A binder for this site on single-stranded DNA-binding protein has to solve a mixed chemical problem. A helix and a neighboring strand present leucine, valine and phenylalanine side chains among charged ones, and the chain then runs on into a largely polar tail. Covering the nonpolar groups is generally favorable, but any charge or backbone group that loses its water in the process needs a new partner.

The target sequence is: MSGSVNKVILVGNLGKDPEVRRGQSGAKIVSFSLATSDTWNDRVSGERRERTEWHRIVIFNDRLADLAESFLRKGRKVYLEGALQTRKWTGQDGTENYTTEVIVDRFRGELVLLDSRPEGETQF

The starting binder is a nanobody with this sequence: QVQLQESGGGSVQPGGSLTLSCAASGYTSSIYRMGWFRQAPGKENEGVAAINFVYRRLTYADSVKGRFTISRDNAKDTVYLRMNSLKPEDTAIYYCASRDPKNAKSGEWNYWGQGTQVTVSS

In silico complex, binder last:
């Protein structure tokens, strides 16, 4: 079959509450920005350094979109799996632009909340 | 809207094993937690095991820890209760239940199956 892999795995925090919209079919689409950070000690100074990368996430998977709308909020930490997709769009000045997104499609993907908040494990 | 169907109940000798299944159908896309409850004759309904799909966390009653395992088949909207080292006190009607996000704060379970009998006789 295919001899390629397009899979993205991210663990990070939401930058703001998710946006929810409907596609042409009426299907729910959830999107948000996810921050991932690298931290290291500077080799010369020994000081701690941090670099943050922002990822645009779009969920087309019906089940995961419902869960995202219900449970995701600004600052929440998640694990997700999706695929890279670059779309082209034309700006108002006629300039062609490209946006790369991580897509959680209808047939595949994962979304798991990783917050450490207690859940009451002994309660039903 | 959501229907839950248990299966796998039956009679076994003490020390035996059974696996219960609970298949969810209907509008299942928002279910975030499923669990098993049981009611023995003359006793109140009690929680046995539950799985939270969002946090990927498991809950067990103390009386079944180490003997029972709850698991989920994501592809089929089905949860299982594998019951090992069964004892006569495990005899009960076992019920599957599910919870959606609107009940997350209240803790109420939205949907219930009809139950399946498990009998452990010596």
């Amino acid at each position: 079959m295919s001899g390629s892999v397009n899979k993205v795995i991210l663990v990070g925090n939401l930058g703001k509450d998710p946006e929810v919209r409907r596609g042409q079919s009426g299907a729910k689409i959830v999107s948000f920005s996810l921050a991932t950070s690298d931290t290291w000690n500077d080799r010369v100074s020994g000081e701690r350094r941090e670099r943050t990368e922002w990822h645009r996430i779009v969920i087309f998977n019906d089940r995961l979109a419902d869960l995202a709308e219900s449970f995701l909020r600004k600052g929440r930490k998640v694990y997700l799996e999706g695929a890279l997709q670059t779309r082209k769009w034309t700006g108002q000045d006629g300039t062609e632009n490209y946006t790369t997104e991580v897509i959680v499609d209808r047939f595949r993907g994962e979304l798991v909340l990783l917050d450490s908040r207690p859940e009451g494990e002994t309660q039903f | 809207q959501v229907q839950l169907q248990e299966s796998g109940g039956g009679s076994v000798q003490p020390g035996g094993s059974l696996t219960l299944s609970c298949a969810a159908s209907g509008y299942t896309s928002s279910i975030y937690r499923m669990g098993w409850f049981r009611q023995a004759p003359g006793k109140e309904n009690e929680g046995v095991a539950a799985i939270n799909f969002v946090y990927r966390r498991l809950t067990y009653a103390d009386s079944v820890k180490g003997r029972f395992t709850i698991s989920r088949d994501n592809a089929k909207d089905t949860v299982y209760l594998r019951m090992n080292s069964l004892k006569p006190e495990d005899t009960a009607i076992y019920y599957c239940a599910s919870r959606d996000p609107k009940n997350a704060k209240s803790g109420e379970w939205n949907y219930w199956g009809q139950g399946t009998q498990v009998t452990v006789s010596s």

Residues are numbered sequentially along each chain, not by an antibody scheme. All structures and binding effects here come from computed models of the complex, and none is measured. Each design makes substitutions in the running best, initially the starting nanobody, and is compared with it.

Ile31→Pro + Tyr32→Lys + Thr59→Val appears, in prediction, to impair binding severely. No reliable placement of the binder emerges, so only the old contacts can be described. In CDR1, Ile31 grazes target Leu67 and Tyr32 rests on target Phe71. In CDR2, Thr59 lies against target Thr122 and Phe124 and hydrogen-bonds to the backbone of target Glu121. Proline restricts the backbone, lysine replaces a ring with a charge, and valine lacks a hydroxyl, but their effects cannot be separated.

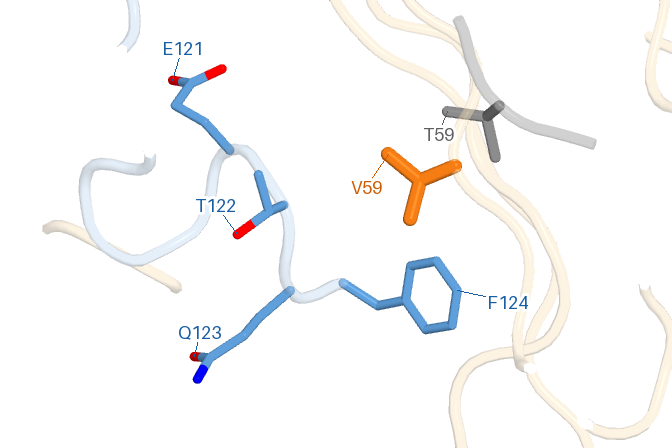
Thr59→Val beside target Glu121, Thr122 and Phe124, with the old side chain gray, the new one orange and target residues blue. Only one of the repeated predictions is pictured each time, with dashes for its possible hydrogen bonds; the discussion ignores those that don't recur across predictions.

As a variant of the running best, Tyr55→Trp is predicted to be a stronger binder. At this CDR2 position, tyrosine rests only on target Leu113. Tryptophan also reaches target Phe71 and Arg117 and hydrogen-bonds to target Asp115, including its backbone. The indole offers a broader face along with an NH donor, which probably outweighs the loss of binder Thr59's hydrogen bond. This design becomes the running best.

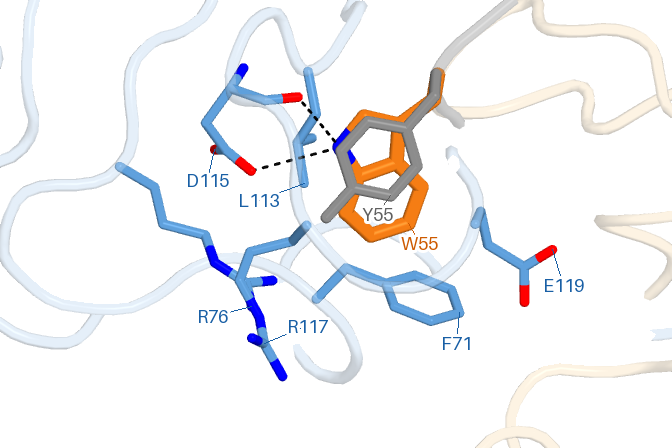
Tyr55→Trp with target Phe71, Leu113, Asp115 and Arg117.

The Ser29→Glu + Trp55→Tyr + Arg56→Phe variant is modelled as a far worse binder than the running best. The complex has no dependable structure. The design gives up the indole, the contact of CDR1 Ser29 with target Arg63, and the salt bridge from CDR2 Arg56 to target Glu110. Any of these could contribute.

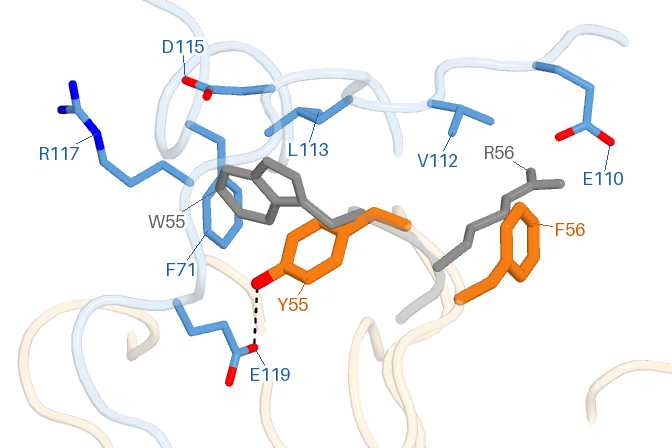
Trp55→Tyr and Arg56→Phe with target Glu110, Val112, Leu113 and Asp115.

Tyr32→Phe appears to weaken predicted binding. The ring still meets target Phe71, but its contact with target Glu119 disappears, and binder Ala104 no longer lies against that phenylalanine. Only a hydroxyl has been removed, which suggests that a polar tip suits this border between an aromatic patch and the acidic tail.

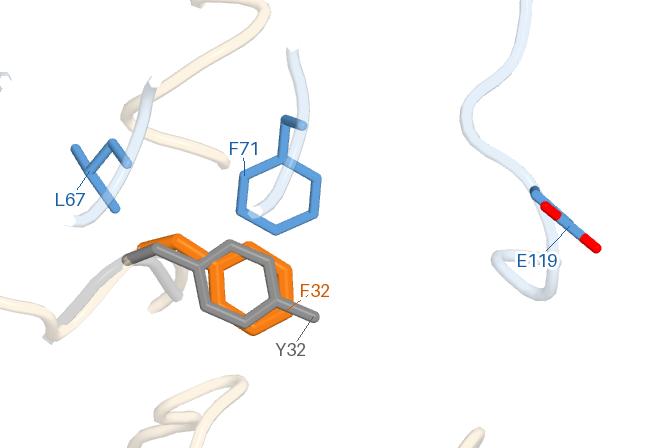
Tyr32→Phe with target Leu67, Phe71 and Glu119.

Arg56→Ile is expected to make a much weaker binder. Arginine does two jobs here: its aliphatic stem lies on target Val112 while its charged end pairs with target Glu110. Isoleucine keeps the nonpolar contact and loses the salt bridge, so covering the valine seems insufficient by itself.

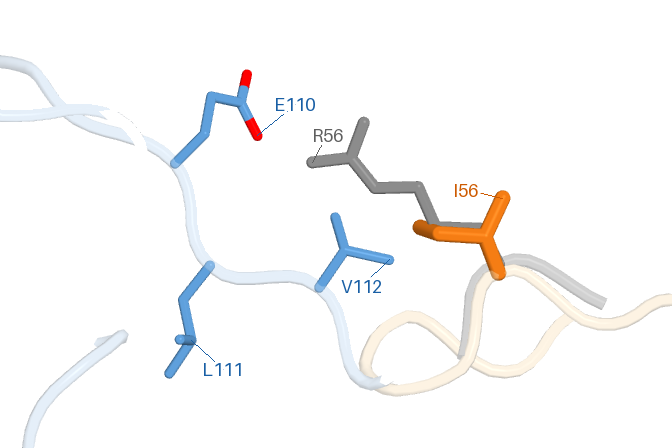
Arg56→Ile beside target Glu110, Leu111 and Val112.

The Arg56→Met variant is a worse binder than the running best in the models. Methionine also keeps target Val112 and cannot pair with target Glu110, while binder Thr59 regains its hydrogen bond to the tail. The penalty is smaller than for isoleucine, perhaps because an unbranched chain better imitates arginine's stem.

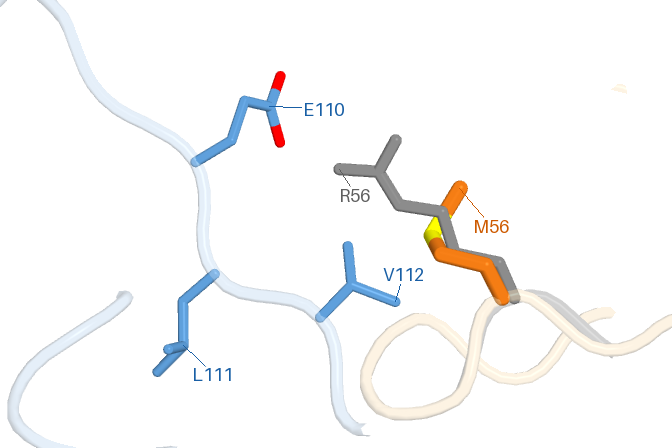
Arg56→Met beside target Glu110, Leu111 and Val112.

Val54→Ala appears to improve predicted binding. This CDR2 residue forms a backbone-to-backbone hydrogen bond with target Leu113. Alanine preserves that bond and the contacts with target Leu67 and Phe71, but no longer presses against the leucine at 113. Fewer contacts do not explain a gain, though a smaller side chain may let the loop settle more comfortably. Ala54 joins Trp55 in the running best.

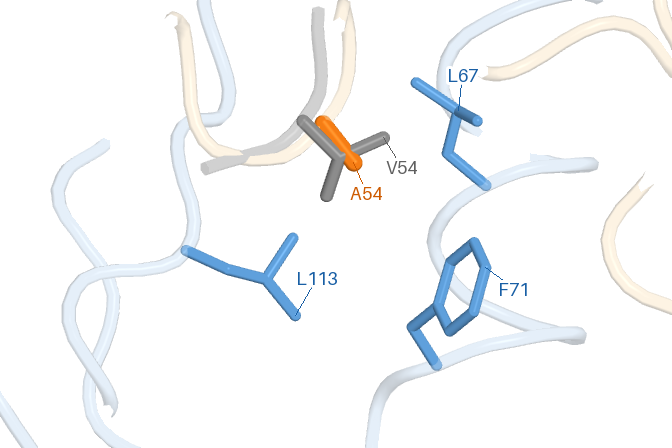
Val54→Ala with target Leu67, Phe71 and Leu113.

As a variant of the running best, Arg99→Glu is computed to be a weaker binder. This CDR3 arginine only brushes target Glu121, Thr122 and Phe124, and glutamate makes no consistent contact. Charges act at a distance, so giving up a positive charge near an acidic tail could be costly even without close contact.

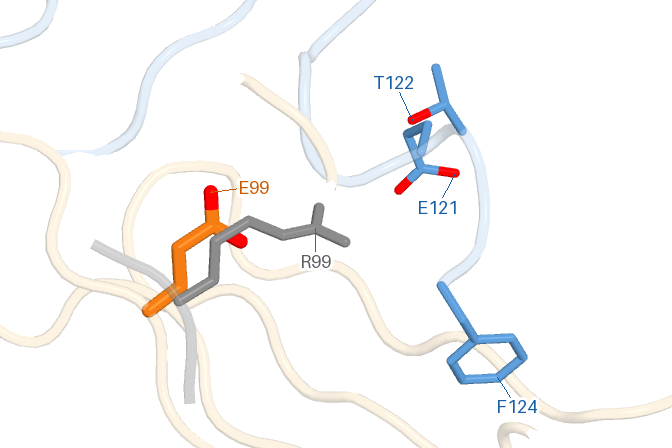
Arg99→Glu near target Glu121, Thr122 and Phe124.

The Tyr32→Thr variant is predicted to bind far worse than the running best. Threonine still touches target Phe71, but binder Pro101 loses both target Ser70 and Phe71. New contacts from binder Ser30 and Trp55 do not compensate. Taken with the phenylalanine result, this suggests that position 32 needs a ring, perhaps to support CDR3, as well as a hydroxyl at its tip.

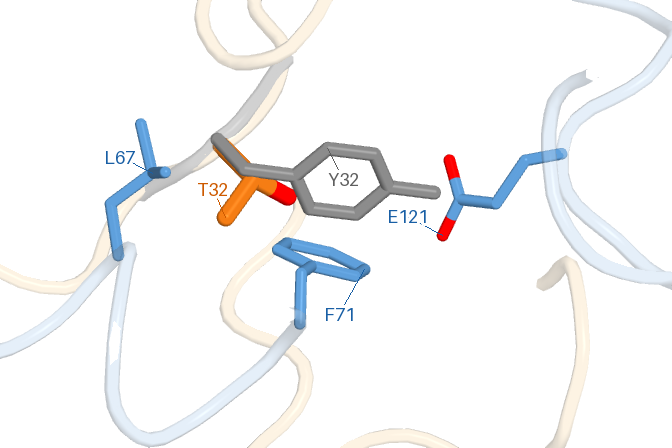
Tyr32→Thr with target Leu67, Phe71 and Glu121.

Ser29→Gln + Phe53→Leu + Pro101→Thr appears to strengthen modelled binding. Gln29 gives up serine's hydrogen bond to target Asp66 and only skims the helix. In CDR2, Leu53 stays as peripheral as the phenylalanine it replaces. In CDR3, Thr101 lies on target Asp66 and Ser70, a polar pair that plausibly suits it, whereas proline lay on target Ser70 and Phe71.

The effects spread. The backbone of binder Ile31 now hydrogen-bonds to target Arg63, and binder Tyr32 gains a hydrogen bond to target Glu121. Losses include binder Arg33's salt bridge to that glutamate and binder Arg57's hydrogen bond to target Asp115. No single substitution can take the credit, and all three pass into the running best.

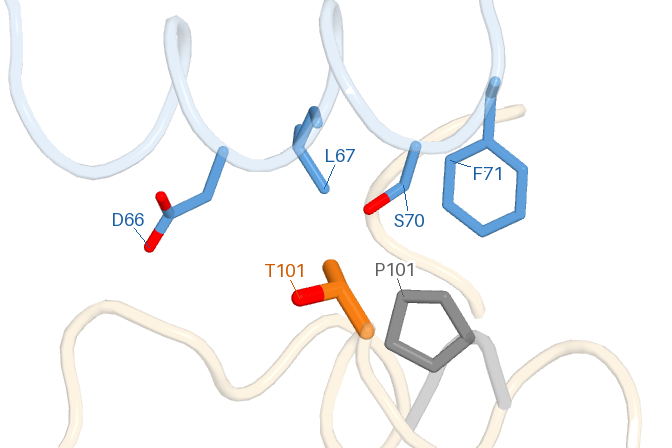
Pro101→Thr with target Asp66, Ser70 and Phe71.

Arg56→Gly is expected to be a much weaker binder than the running best. With no side chain, it loses the salt bridge to target Glu110 and scarcely reaches target Val112. Binder Arg33 also loses its hydrogen bond to the backbone of target Glu121. The missing charge is what glycine, isoleucine and methionine have in common, making it the likeliest shared cause.

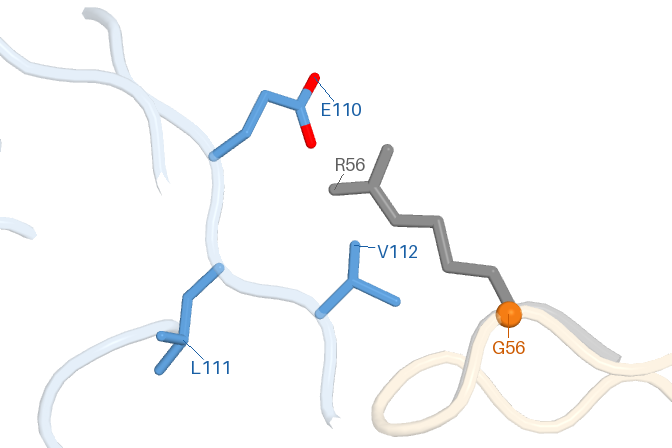
Arg56→Gly beside target Glu110, Leu111 and Val112.

The Ala54→Glu variant is modelled as a far worse binder. Glutamate keeps the backbone bond to target Leu113 and gains a salt bridge with target Arg63, trading contact with target Phe71 for Leu67. However, Asp77 in the binder framework loses its own bridge to that arginine, and binder Arg33 and Asn52 lose hydrogen bonds to target Glu121. The new ion pair seems merely to replace an old one, while forcing a larger, charged group into nonpolar surroundings.

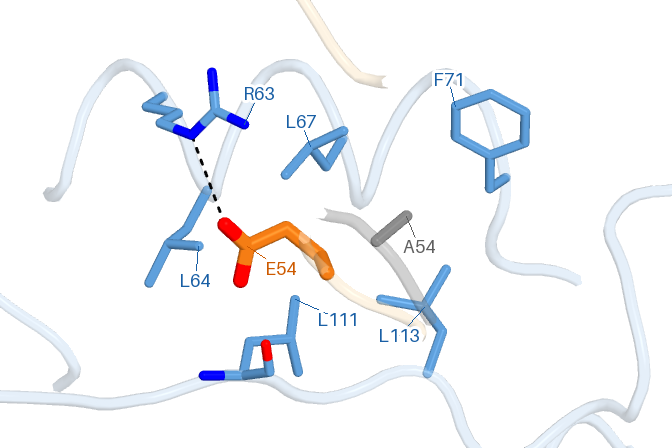
Ala54→Glu with target Arg63, Leu67, Phe71 and Leu113.

Ala54→Val appears to impair predicted binding. Valine adds contacts with target Leu67 and Leu113, yet the salt bridge between binder Asp77 and target Arg63 is lost. Alanine has now outperformed valine in two backgrounds, which supports the inference that extra bulk here disturbs the fit elsewhere.

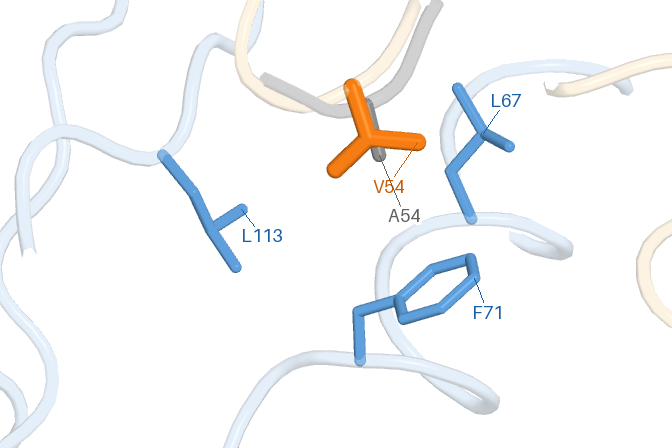
Ala54→Val with target Leu67, Phe71 and Leu113.

As a variant of the running best, Arg33→Leu is predicted to be about equally effective. This CDR1 arginine hydrogen-bonds to the backbone of target Glu121 and Gln123, whereas leucine rests on target Thr122. Binder Tyr32 and Asn52 release target Glu121, while binder Asn52 and Trp55 pick up target Gly120. The tail seems able to exchange one set of contacts for another. With no clear gain, Arg33 stays.

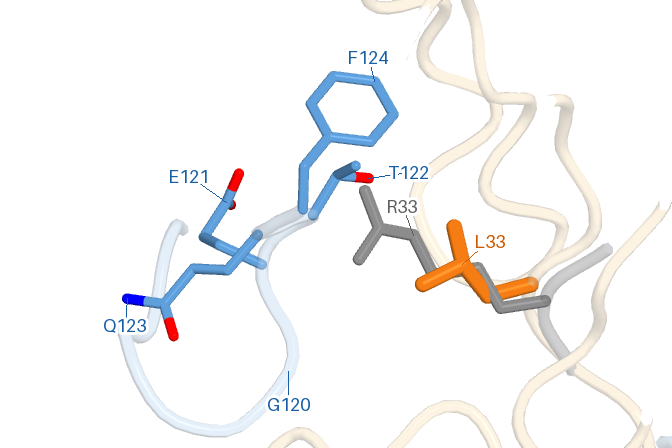
Arg33→Leu with target Gly120, Glu121, Thr122 and Gln123.

The Arg99→Met variant is computed to bind far worse than the running best. In the current background, Arg99 forms a salt bridge with target Glu121, and methionine finds no lasting partner. Hydrogen bonds from binder Ile31 and Arg33 are also lost. Since both neutral and negative replacements fare poorly, the positive charge is probably what matters.

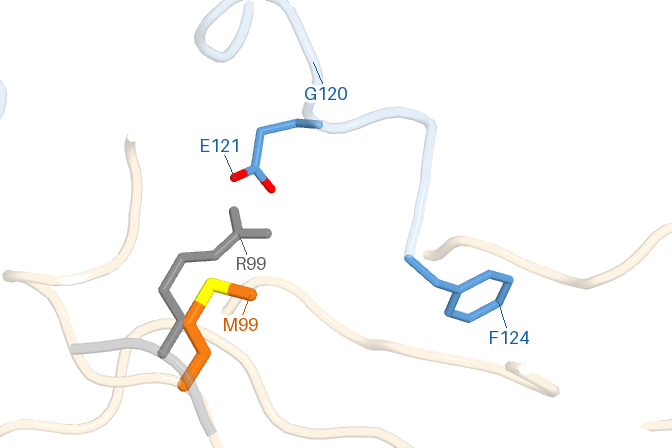
Arg99→Met near target Gly120, Glu121 and Phe124.

Thr28→Met + Gln29→Trp + Ala54→Tyr appears to damage predicted binding severely. The models settle on no trustworthy arrangement. Beforehand, the backbone of CDR1 Thr28 hydrogen-bonds to target Arg63, Gln29 skims the helix, and Ala54 sits against target Phe71. Tyrosine may crowd position 54, as other larger residues seem to, but all three substitutions add bulk and none can be blamed alone.

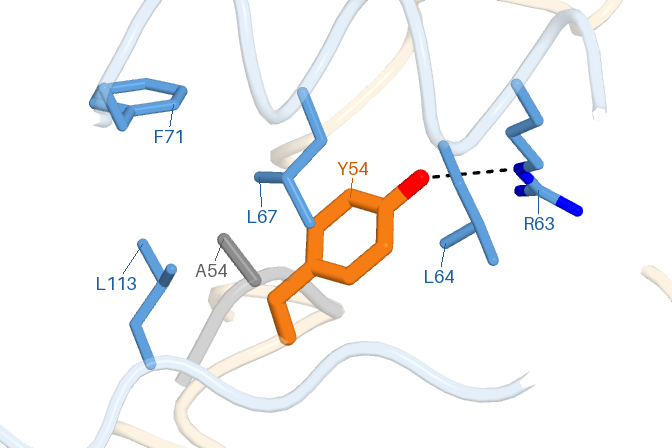
Ala54→Tyr with target Arg63, Leu67, Phe71 and Leu113.

Trp55→Tyr is expected to make a much weaker binder. Tryptophan now spans target Phe71, Leu113, Arg117 and Pro118 and hydrogen-bonds to the backbone of target Asp115. Tyrosine retains only the leucine, and binder Tyr32 and Arg33 lose their hold on target Glu121. Aromatic character alone seems inadequate without the indole's size and well-placed donor.

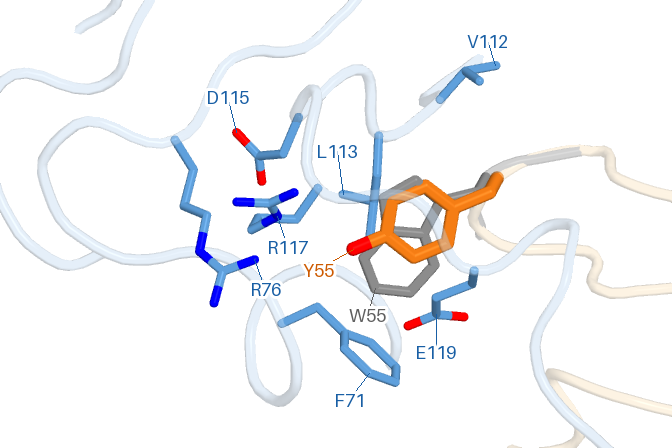
Trp55→Tyr with target Phe71, Leu113, Asp115 and Arg117.

The Trp55→Thr variant is modelled as a far worse binder than the running best. Threonine barely reaches target Val112 and Leu113. Binder Ala54 gains some leucine contacts, but binder Arg57 loses target Arg117 and binder Arg99 loses its salt bridge. As with tyrosine, losses extend beyond the substituted position, suggesting that the indole helps to hold the tail in place.

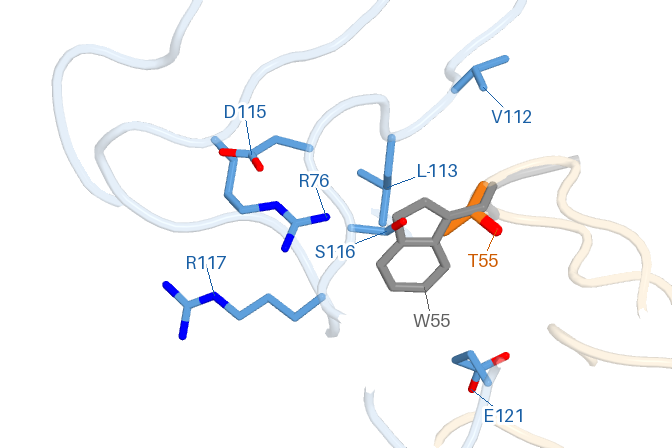
Trp55→Thr with target Val112, Leu113, Asp115 and Arg117.

The best design overall carries Ser29→Gln + Phe53→Leu + Val54→Ala + Tyr55→Trp + Pro101→Thr. It is predicted to bind far better than the starting nanobody, and its interface is modelled with confidence.

Its sequence is: QVQLQESGGGSVQPGGSLTLSCAASGYTQSIYRMGWFRQAPGKENEGVAAINLAWRRLTYADSVKGRFTISRDNAKDTVYLRMNSLKPEDTAIYYCASRDTKNAKSGEWNYWGQGTQVTVSS

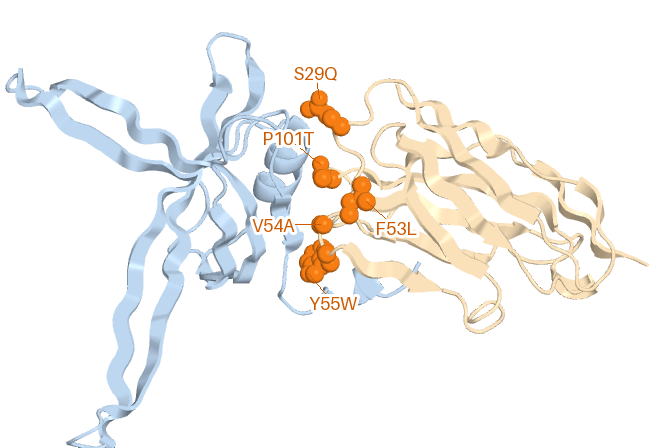
The whole final complex, with the target pale blue, the binder pale orange and side chains that differ from the start as orange spheres.

For this target, the predictions favor a precise arrangement in CDR2. Binder position 54 is best kept small, as alanine, with its backbone bonded to target Leu113. Position 55 calls for tryptophan, spanning the nonpolar patch and the start of the tail. Position 56 calls for arginine, which covers target Val112 and pairs with target Glu110.

Outside that loop, the models favor tyrosine at binder position 32, with its ring on target Phe71 and its hydroxyl toward target Glu121, and a positive charge at 99 facing the same glutamate. Position 33 accepts arginine or leucine. Gln29, Leu53 and Thr101 are supported only as a group. Binder Phe37, Ala50 and Thr59 surround target Phe124, although their individual contributions are untested.

The predictions argue against removing the charge at binder positions 56 or 99, trimming the aromatic side chains at 32 or 55, and adding bulk or negative charge at 54. An extra contact or salt bridge is favored only if what it displaces elsewhere is worth less.